Client: How does a nanobody grip a surface where charged side chains lie among aromatic rings, leucines and exposed backbone? That is the problem posed by this site on the SUKH-4 immunity protein from Paenibacillus.

The target sequence is: MISPREFRKKWDSEKNGKLINYSAEHLEKLPLSKEDRLFLSEAGLPASAPPYLEFKTVKNLYDQKNNNCKVKEEYLPIGTTGGGDYVYINTYNRNIIYLDNGNQNKEVFINSTINQLAECILLFSNMIDKAIDTNGEDAYLDNDIPLELITWITNEIKRADPKSLEEGAFWHTELKELINE

The starting nanobody is: QVQLVESGGGLVQAGGSLRLSCAASGRTRRLYIMGWFRQAPGKEREIVGAITNGFGDTYYADSVRGRVTISRDYAQNTVYLQMNSLKPEDTAVYYCAAGAKYVEGGVIRESDARYWGQGTQVTVSS

A model of the two together, with the target as the first chain:
């Protein structure tokens, strides 16, 4: 499991933007595990990352005028998928999930912990960089990803969080999309 | 392969309103941000505004702030530009643009736009 320090060191802020600064004071007021609180305060999350993920502080999410992100006591909002579905930490089990608004708010599993989410984001960003080196600037947009890279990212995500590759999980769906034309 | 098709341009009197549409088709799921640019005769192309795909955060250039609204329809993959209180200075070709990378602040730069529409003419008469 990647540490907050290791993630911060490996994240290329010049290329990918700075990590969000989470206030330790505000995090203390939230029903988070010690490990999740530490990851957010010491590393943070990017404002945006492929594939189409966006993140904000919990305070900013609760301060928005048309705030639809409060759904259950255990669900702490941290971001969105690209379609307006909110991403949550389930504070009872530390899992990262989103609710699929187009499918009766069915829960979709993303990652087992925030550390594993951050690691998978980093690995996916690295896969995109490698595809660009091989097939040019538009490689990811055009879905021109070499099979060897698809195998590589699949193995890396399996190592980081094997549960994230179960059928119906977010990363399983995203990796399957790399094969589709 | 994303295609962007603008519609809704035309001739309108000063003080009037016009709504532009940009329909996106193809592999739109990897788009991060969509926006509108415009180019008046003899001028460089400039941003009008943008909207992010996730949170729907909007950005508006100062020259149009308070007079335009950007919205989207996820089901139809369409972004709208509602323009009110139009001025002759708003006369331009309006381009829809989309980027697969969002770097900071929610603004799409011209260099970050990977897909462009053909443009639609808006003419504001005095």
């Amino acid at each position: 499991m990647i540490s907050p320090r290791e993630f911060r060191k490996k994240w290329d802020s010049e290329k990918n933007g700075k990590l969000i600064n989470y206030s330790a004071e505000h995090l203390e007021k939230l029903p988070l595990s010690k490990e999740d609180r530490l990851f957010l305060s010491e590393a943070g999350l990017p404002a945006s990352a492929p594939p189409y993920l966006e993140f904000k502080t919990v305070k900013n999410l609760y301060d928005q005028k048309n705030n639809n992100c409060k759904v259950k006591e255990e669900y702490l909002p941290i971001g969105t998928t690209g379609g307006g579905d909110y991403v949550y930490i389930n504070t009872y089990n530390r899992n990262i999930i989103y609710l699929d608004n187009g499918n009766q708010n069915k829960e979709v599993f993303i990652n087992s912990t925030i550390n594993q989410l951050a690691e998978c984001i980093l690995l996916f960003s690295n896969m995109i960089d490698k595809a660009i080196d091989t097939n040019g600037e538009d490689a990811y947009l055009d879905n021109d990803i070499p099979l060897e890279l698809i195998t590589w990212i699949t193995n890396e995500i399996k190592r980081a969080d094997p549960k994230s590759l179960e059928e119906g999980a977010f990363w399983h769906t995203e990796l399957k999309e790399l094969i589709n034309e | 392969q994303v295609q962007l098709v603008e519609s809704g341009g035309g001739l309108v009197q000063a003080g009037g309103s016009l709504r532009l549409s940009c329909a996106a088709s193809g592999r739109t799921r990897r788009l991060y941000i969509m926006g509108w640019f415009r180019q008046a005769p003899g001028k460089e192309r400039e941003i009008v505004g943008a909207i992010t795909n996730g949170f729907g955060d909007t950005y508006y250039a100062d020259s149009v702030r308070g007079r335009v609204t950007i919205s989207r329809d996820y089901a139809q993959n369409t972004v709208y530009l509602q323009m009110n209180s139009l001025k002759p200075e708003d006369t331009a070709v309006y381009y829809c643009a989309a980027g697969a990378k969002y770097v900071e602040g929610g603004v799409i730069r011209e260099s970050d736009a990977r897909y462009w529409g053909q443009g639609t003419q808006v003419t504001v008469s005095s």

Consultant: Any polar group it buries gives up water and needs a partner in return. Every structure and effect here comes from comparing computed models of the interface, with nothing measured. Numbering runs sequentially along each chain, without an antibody scheme, and each mutant builds on the best design so far, the incumbent.

Client: Take binder T52S, in CDR2. The threonine only grazes target E54.

Consultant: It ranks about level, so the start remains the incumbent. Serine grazes E54 too, suggesting that the missing methyl contributes little.

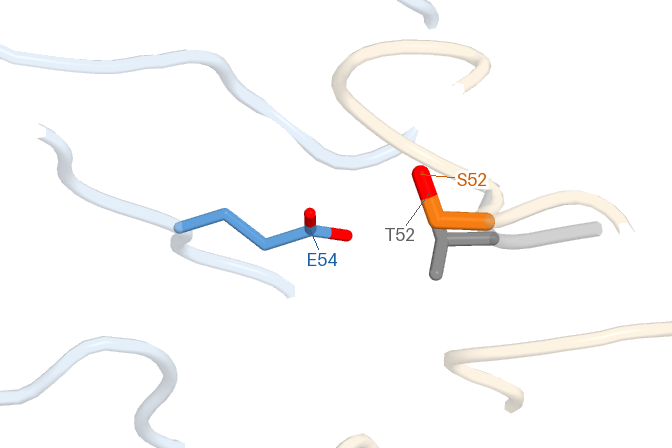
Binder T52S beside target E54, with the old side chain gray, the new one orange and target residues blue. Here and below, any dashes link polar atoms that lie close in one sampled model; the text counts only contacts that most of the models share.

Client: Next door is N53S. The asparagine brushes target E54, G82 and G83.

Consultant: The calculation has no real preference, and N53 stays. Serine rests against G82 and binder R30 reaches target L141, but binder R29 loses its hydrogen bond to target Y52. These may offset each other.

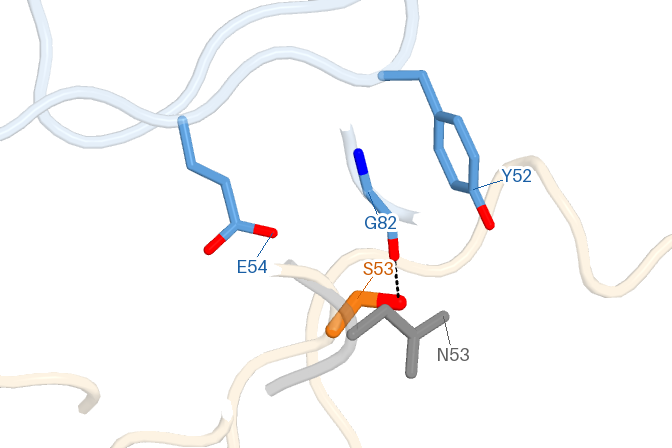
Binder N53S with target Y52, E54 and G82.

Client: What about F55E? This CDR2 ring lies against the target's E54, F55, K56, L61, G79 and T80.

Consultant: It ranks far worse and is dropped. No reliable binding pose emerges. Presumably glutamate cannot replace the ring's broad nonpolar surface, and its charge is unwelcome beside target E54.

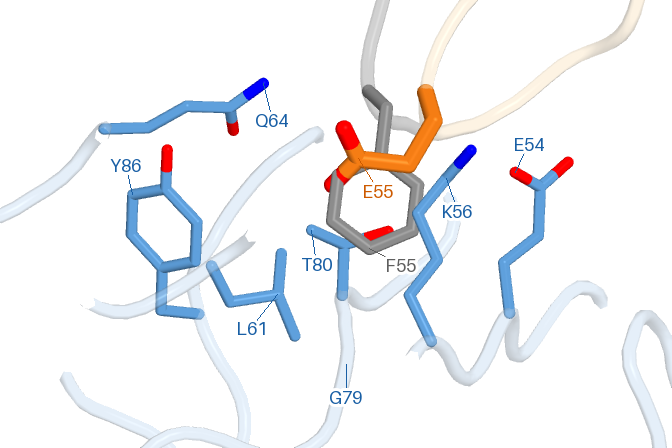
Binder F55E with target residues including E54, K56, L61 and T80.

Client: Suppose binder F55G comes with R29S in CDR1. Besides the ring's contacts, that involves an arginine that hydrogen-bonds to target Y52, leans on it and forms a salt bridge with target E174.

Consultant: The pair is heavily disfavored by the calculation and is set aside. Again the model finds no dependable pose. Losing the ring is a plausible cause, given F55E, but the two changes cannot be separated.

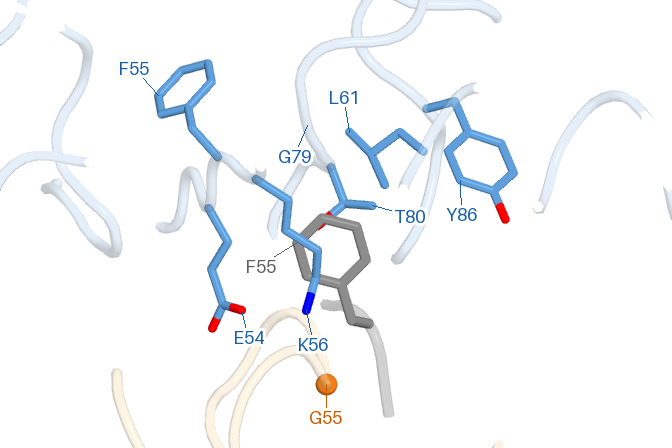
Binder F55G with target residues including E54, F55, K56 and L61.

Client: Also in CDR1 is Y32M. The tyrosine sits against target S48 and Y52 and hydrogen-bonds to the backbone of A49.

Consultant: This mutant ranks better and becomes the incumbent. Methionine contacts target Y52, E54 and G82. Binder N53 and F55 gain hydrogen bonds involving backbone with target G82 and E54 respectively, and binder Q1 gains one with target D142, though framework Y74 leaves target G83. A flexible nonpolar chain may let CDR2 settle more closely than the rigid ring allows.

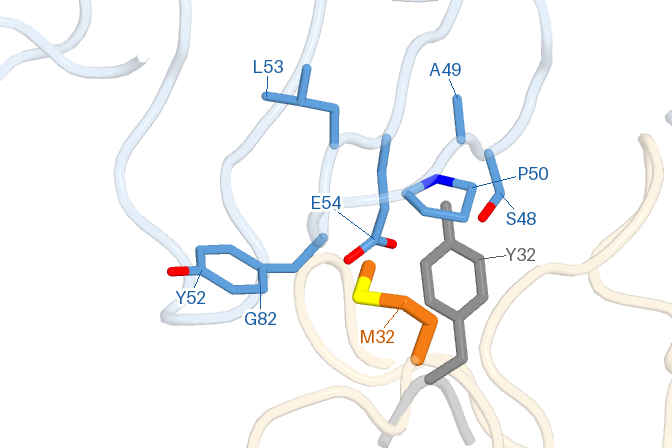
Binder Y32M with target residues including S48, A49, Y52, E54 and G82.

Client: How about R29L with D57E? Binder R29 keeps its partners and now also touches target E177, while D57, in CDR2, pairs with target K56.

Consultant: That is expected to be a much weaker binder, so neither change is kept. E57 preserves the salt bridge, but leucine only skims target Y52, G82 and G83. Binder R30, A100 and K101 lose contacts with target N143, Y140 and N16 respectively. I suspect the leucine, although this mutant does not isolate it.

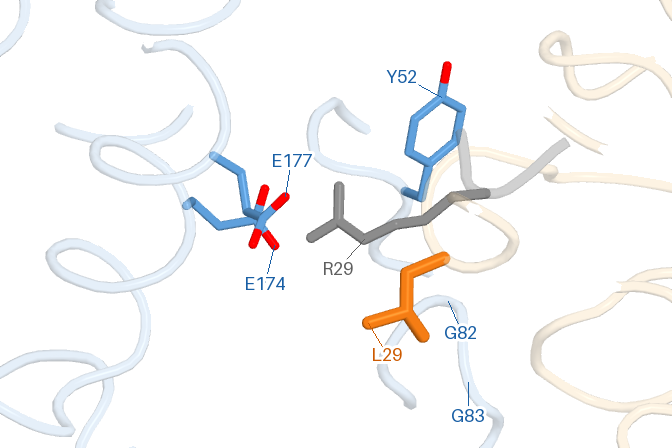
Binder R29L with target Y52, G82, G83, E174 and E177.

Client: And R29E alone, reversing the charge that faces target Y52, E174 and E177?

Consultant: It ranks about the same, and the incumbent keeps arginine. Glutamate hardly meets Y52 and has no salt bridge, so the arginine's contacts seem dispensable. Perhaps a long charged chain can simply stay in water.

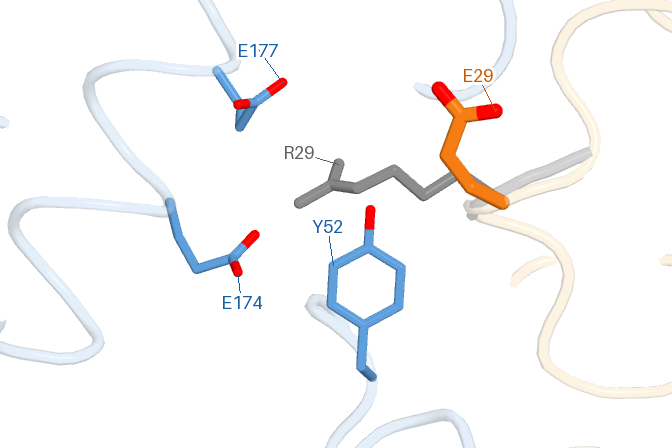
Binder R29E with target Y52, E174 and E177.

Client: In CDR3 there is G99A. The glycine has no lasting contact with the target.

Consultant: The ranking is essentially unmoved, and G99 remains. Alanine makes no lasting contact either, so the loop apparently accommodates a methyl without profit.

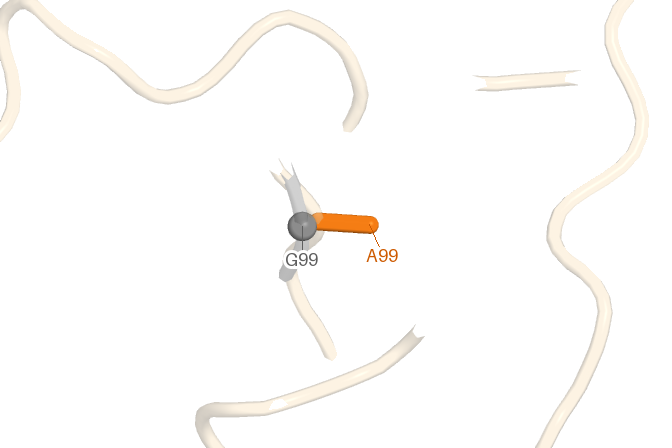
Binder G99A, with no target residue close enough to draw.

Client: Further along CDR3, what of R109Y? The arginine hydrogen-bonds to the backbone of target E14 and K15.

Consultant: The calculation disfavors it, so R109 stays. Tyrosine only brushes E14. It probably cannot reach backbone carbonyls as arginine's long chain and multiple donors can.

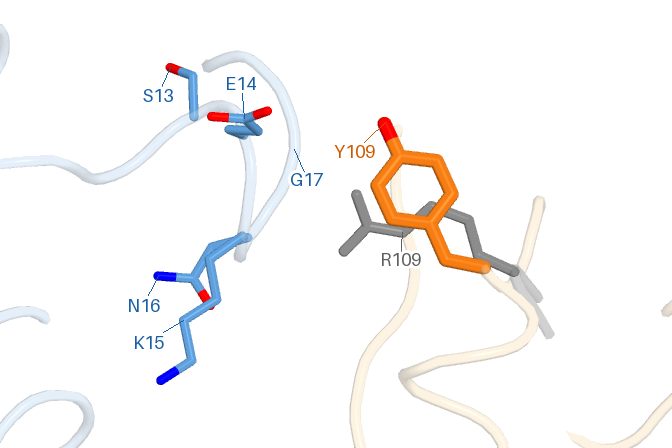
Binder R109Y with target S13 through G17.

Client: Then R30L, in CDR1. This arginine lies against target Y140 and N143, hydrogen-bonding to the backbone of the former and to the latter.

Consultant: It is roughly a tie, and the incumbent stands. Leucine nestles against target Y52, Y140 and L141, while binder V103 meets target G17. Nonpolar contact seems to make up for the lost hydrogen bonds.

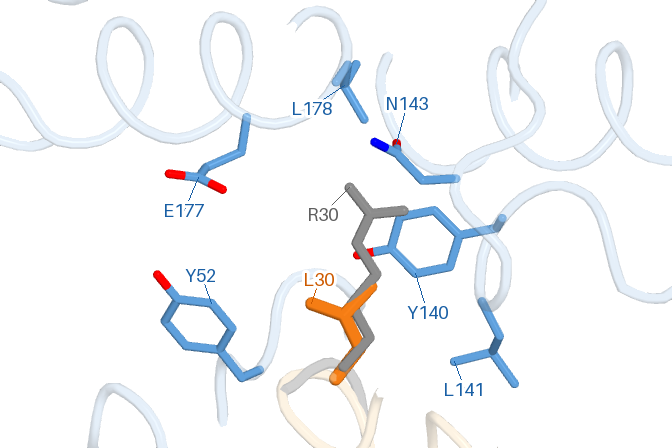
Binder R30L with target residues including Y52, Y140, L141 and N143.

Client: What happens with G54N in CDR2? The glycine's backbone hydrogen-bonds to target E54.

Consultant: It ranks worse and is discarded. Asparagine keeps that bond and adds others to target E54, T80 and the backbone of T81. Yet binder N53 loses its bond to target G82, and binder F55 loses both its backbone bond to E54 and its contact with target F55. The added side chain likely unseats its neighbors.

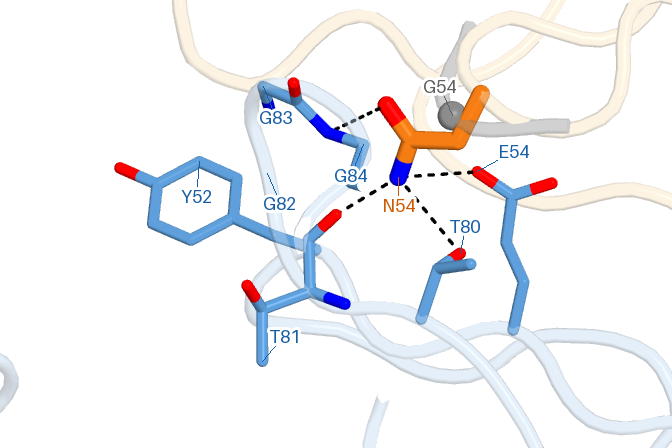
Binder G54N with target residues including E54, T80, T81 and G82.

Client: Consider Y115K in CDR3, where tyrosine rests on target L141 and hydrogen-bonds to D142.

Consultant: This is expected to be a stronger binder and takes over as incumbent, carrying Y32M along. Lysine still lies on L141 and forms salt bridges with target D138 and D142. Binder L31 also reaches L141, although some hydrogen bonds from binder F55 and K101 disappear. A hydrocarbon stem with a positive tip seems well matched to a leucine flanked by aspartates.

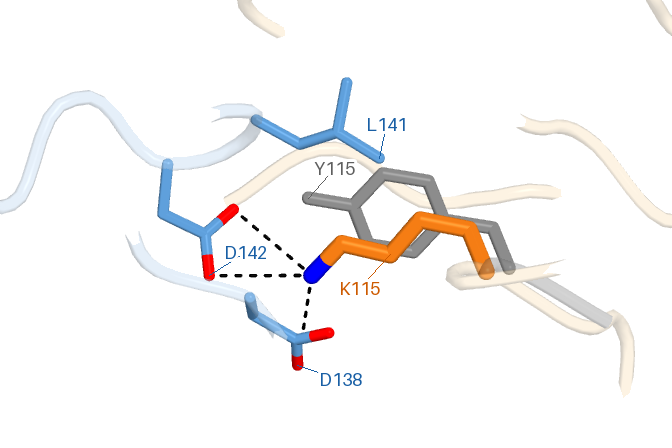
Binder Y115K with target D138, L141 and D142.

Client: What about R29I? The arginine now holds target Y52 and forms salt bridges with both E174 and E177.

Consultant: It ranks far worse, so R29 is retained. Isoleucine finds no stable contact and the pose shifts, with binder R30 leaving target Y140 and binder R27 moving from target N143 to Y140 and L141. Since glutamate is tolerated, lost positive charge is an unlikely explanation. A branched nonpolar chain may be what disturbs CDR1, which would also fit the leucine mutant.

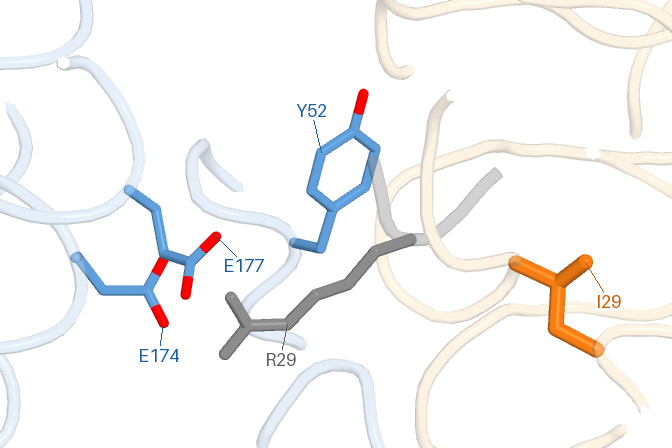
Binder R29I with target Y52, E174 and E177.

Client: And D57M, at the CDR2 aspartate paired with target K56?

Consultant: The calculation is indifferent, and D57 stays. Methionine lies along K56, and binder F55 regains its backbone bond to target E54. Together these may compensate for the salt bridge.

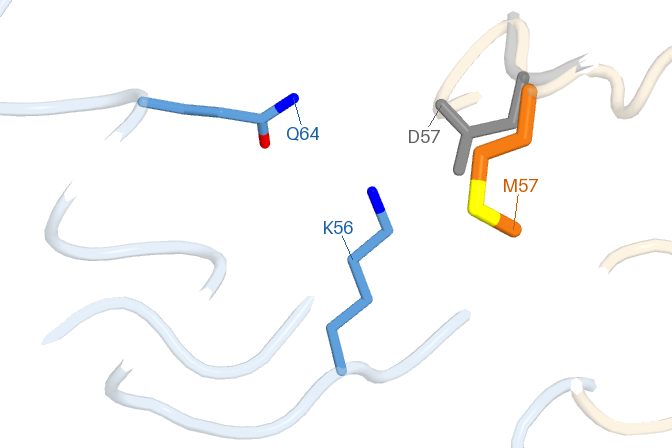
Binder D57M with target K56 and Q64.

Client: Take R29D with L31F, both in CDR1. The arginine engages target Y52, E174 and E177, and the leucine touches L141.

Consultant: The pair ranks worse and is not adopted. Phenylalanine still touches L141. Aspartate hydrogen-bonds to Y52 but sits near the like charge of E177, even as binder R27 pairs with that glutamate. Being shorter than glutamate, it may be less able to escape repulsion, though the bulkier F31 could also be responsible.

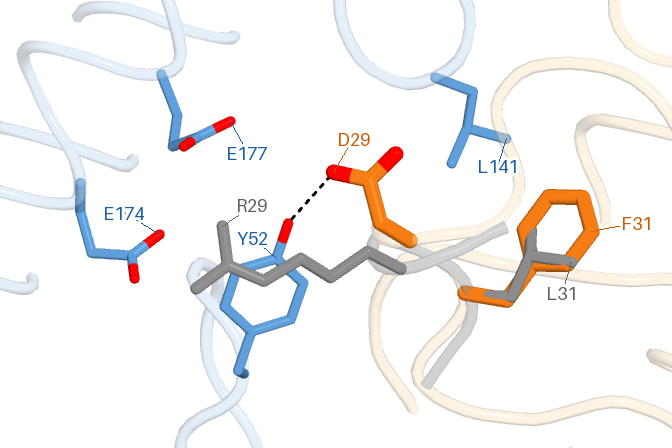
Binder R29D and L31F with target Y52, L141, E174 and E177.

Client: How do Y102N and E104R fare together in CDR3? The tyrosine lies against target A47, S48 and E54, hydrogen-bonding to S48 and E54. The glutamate just brushes target I20 and A47.

Consultant: The calculation favors them, and both join the incumbent. Asparagine touches only S48, and arginine has no persistent partner. Binder R30 gains a hydrogen bond to the backbone of target E177, and binder M32 moves off target E54 onto A49 and P50. The local contacts do not explain the gain. A smaller residue may help CDR1 settle, or added positive charge may suit this acidic target, but neither change can be credited alone.

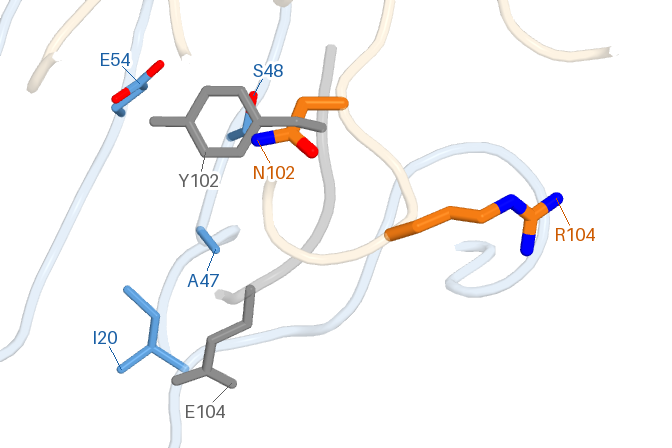
Binder Y102N and E104R with target I20, A47, S48 and E54.

Client: Which design is best overall?

Consultant: The one carrying Y32M, Y102N, E104R and Y115K. It ranks far better than the start, and its interface is predicted with confidence.

Its sequence is: QVQLVESGGGLVQAGGSLRLSCAASGRTRRLMIMGWFRQAPGKEREIVGAITNGFGDTYYADSVRGRVTISRDYAQNTVYLQMNSLKPEDTAVYYCAAGAKNVRGGVIRESDARKWGQGTQVTVSS

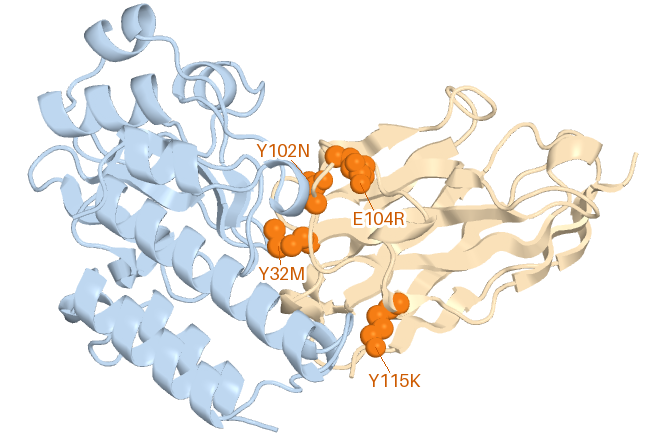
The whole final complex, with the target pale blue, the binder pale orange and side chains that differ from the start as orange spheres.

Client: So what does this target want from a binder?

Consultant: The predictions favor keeping the ring of binder F55 against the target's E54 to K56 stretch, L61 and T80, with glycine beside it at 54. They favor flexible methionine at binder 32 against target Y52, lysine at 115 by target L141 and its neighboring aspartates, and arginine at 109 for the backbone of target E14 and K15. Binder N102 and R104 are supported only as a pair.

Binder 29 appears to suit a long charged chain of either sign, while 30 and 57 accept either their charged residues or the nonpolar replacements tried. The calculations argue against stripping the ring from binder 55, putting branched nonpolar chains at 29, or adding side-chain hydrogen bonds at 54 at the expense of its neighbors' contacts.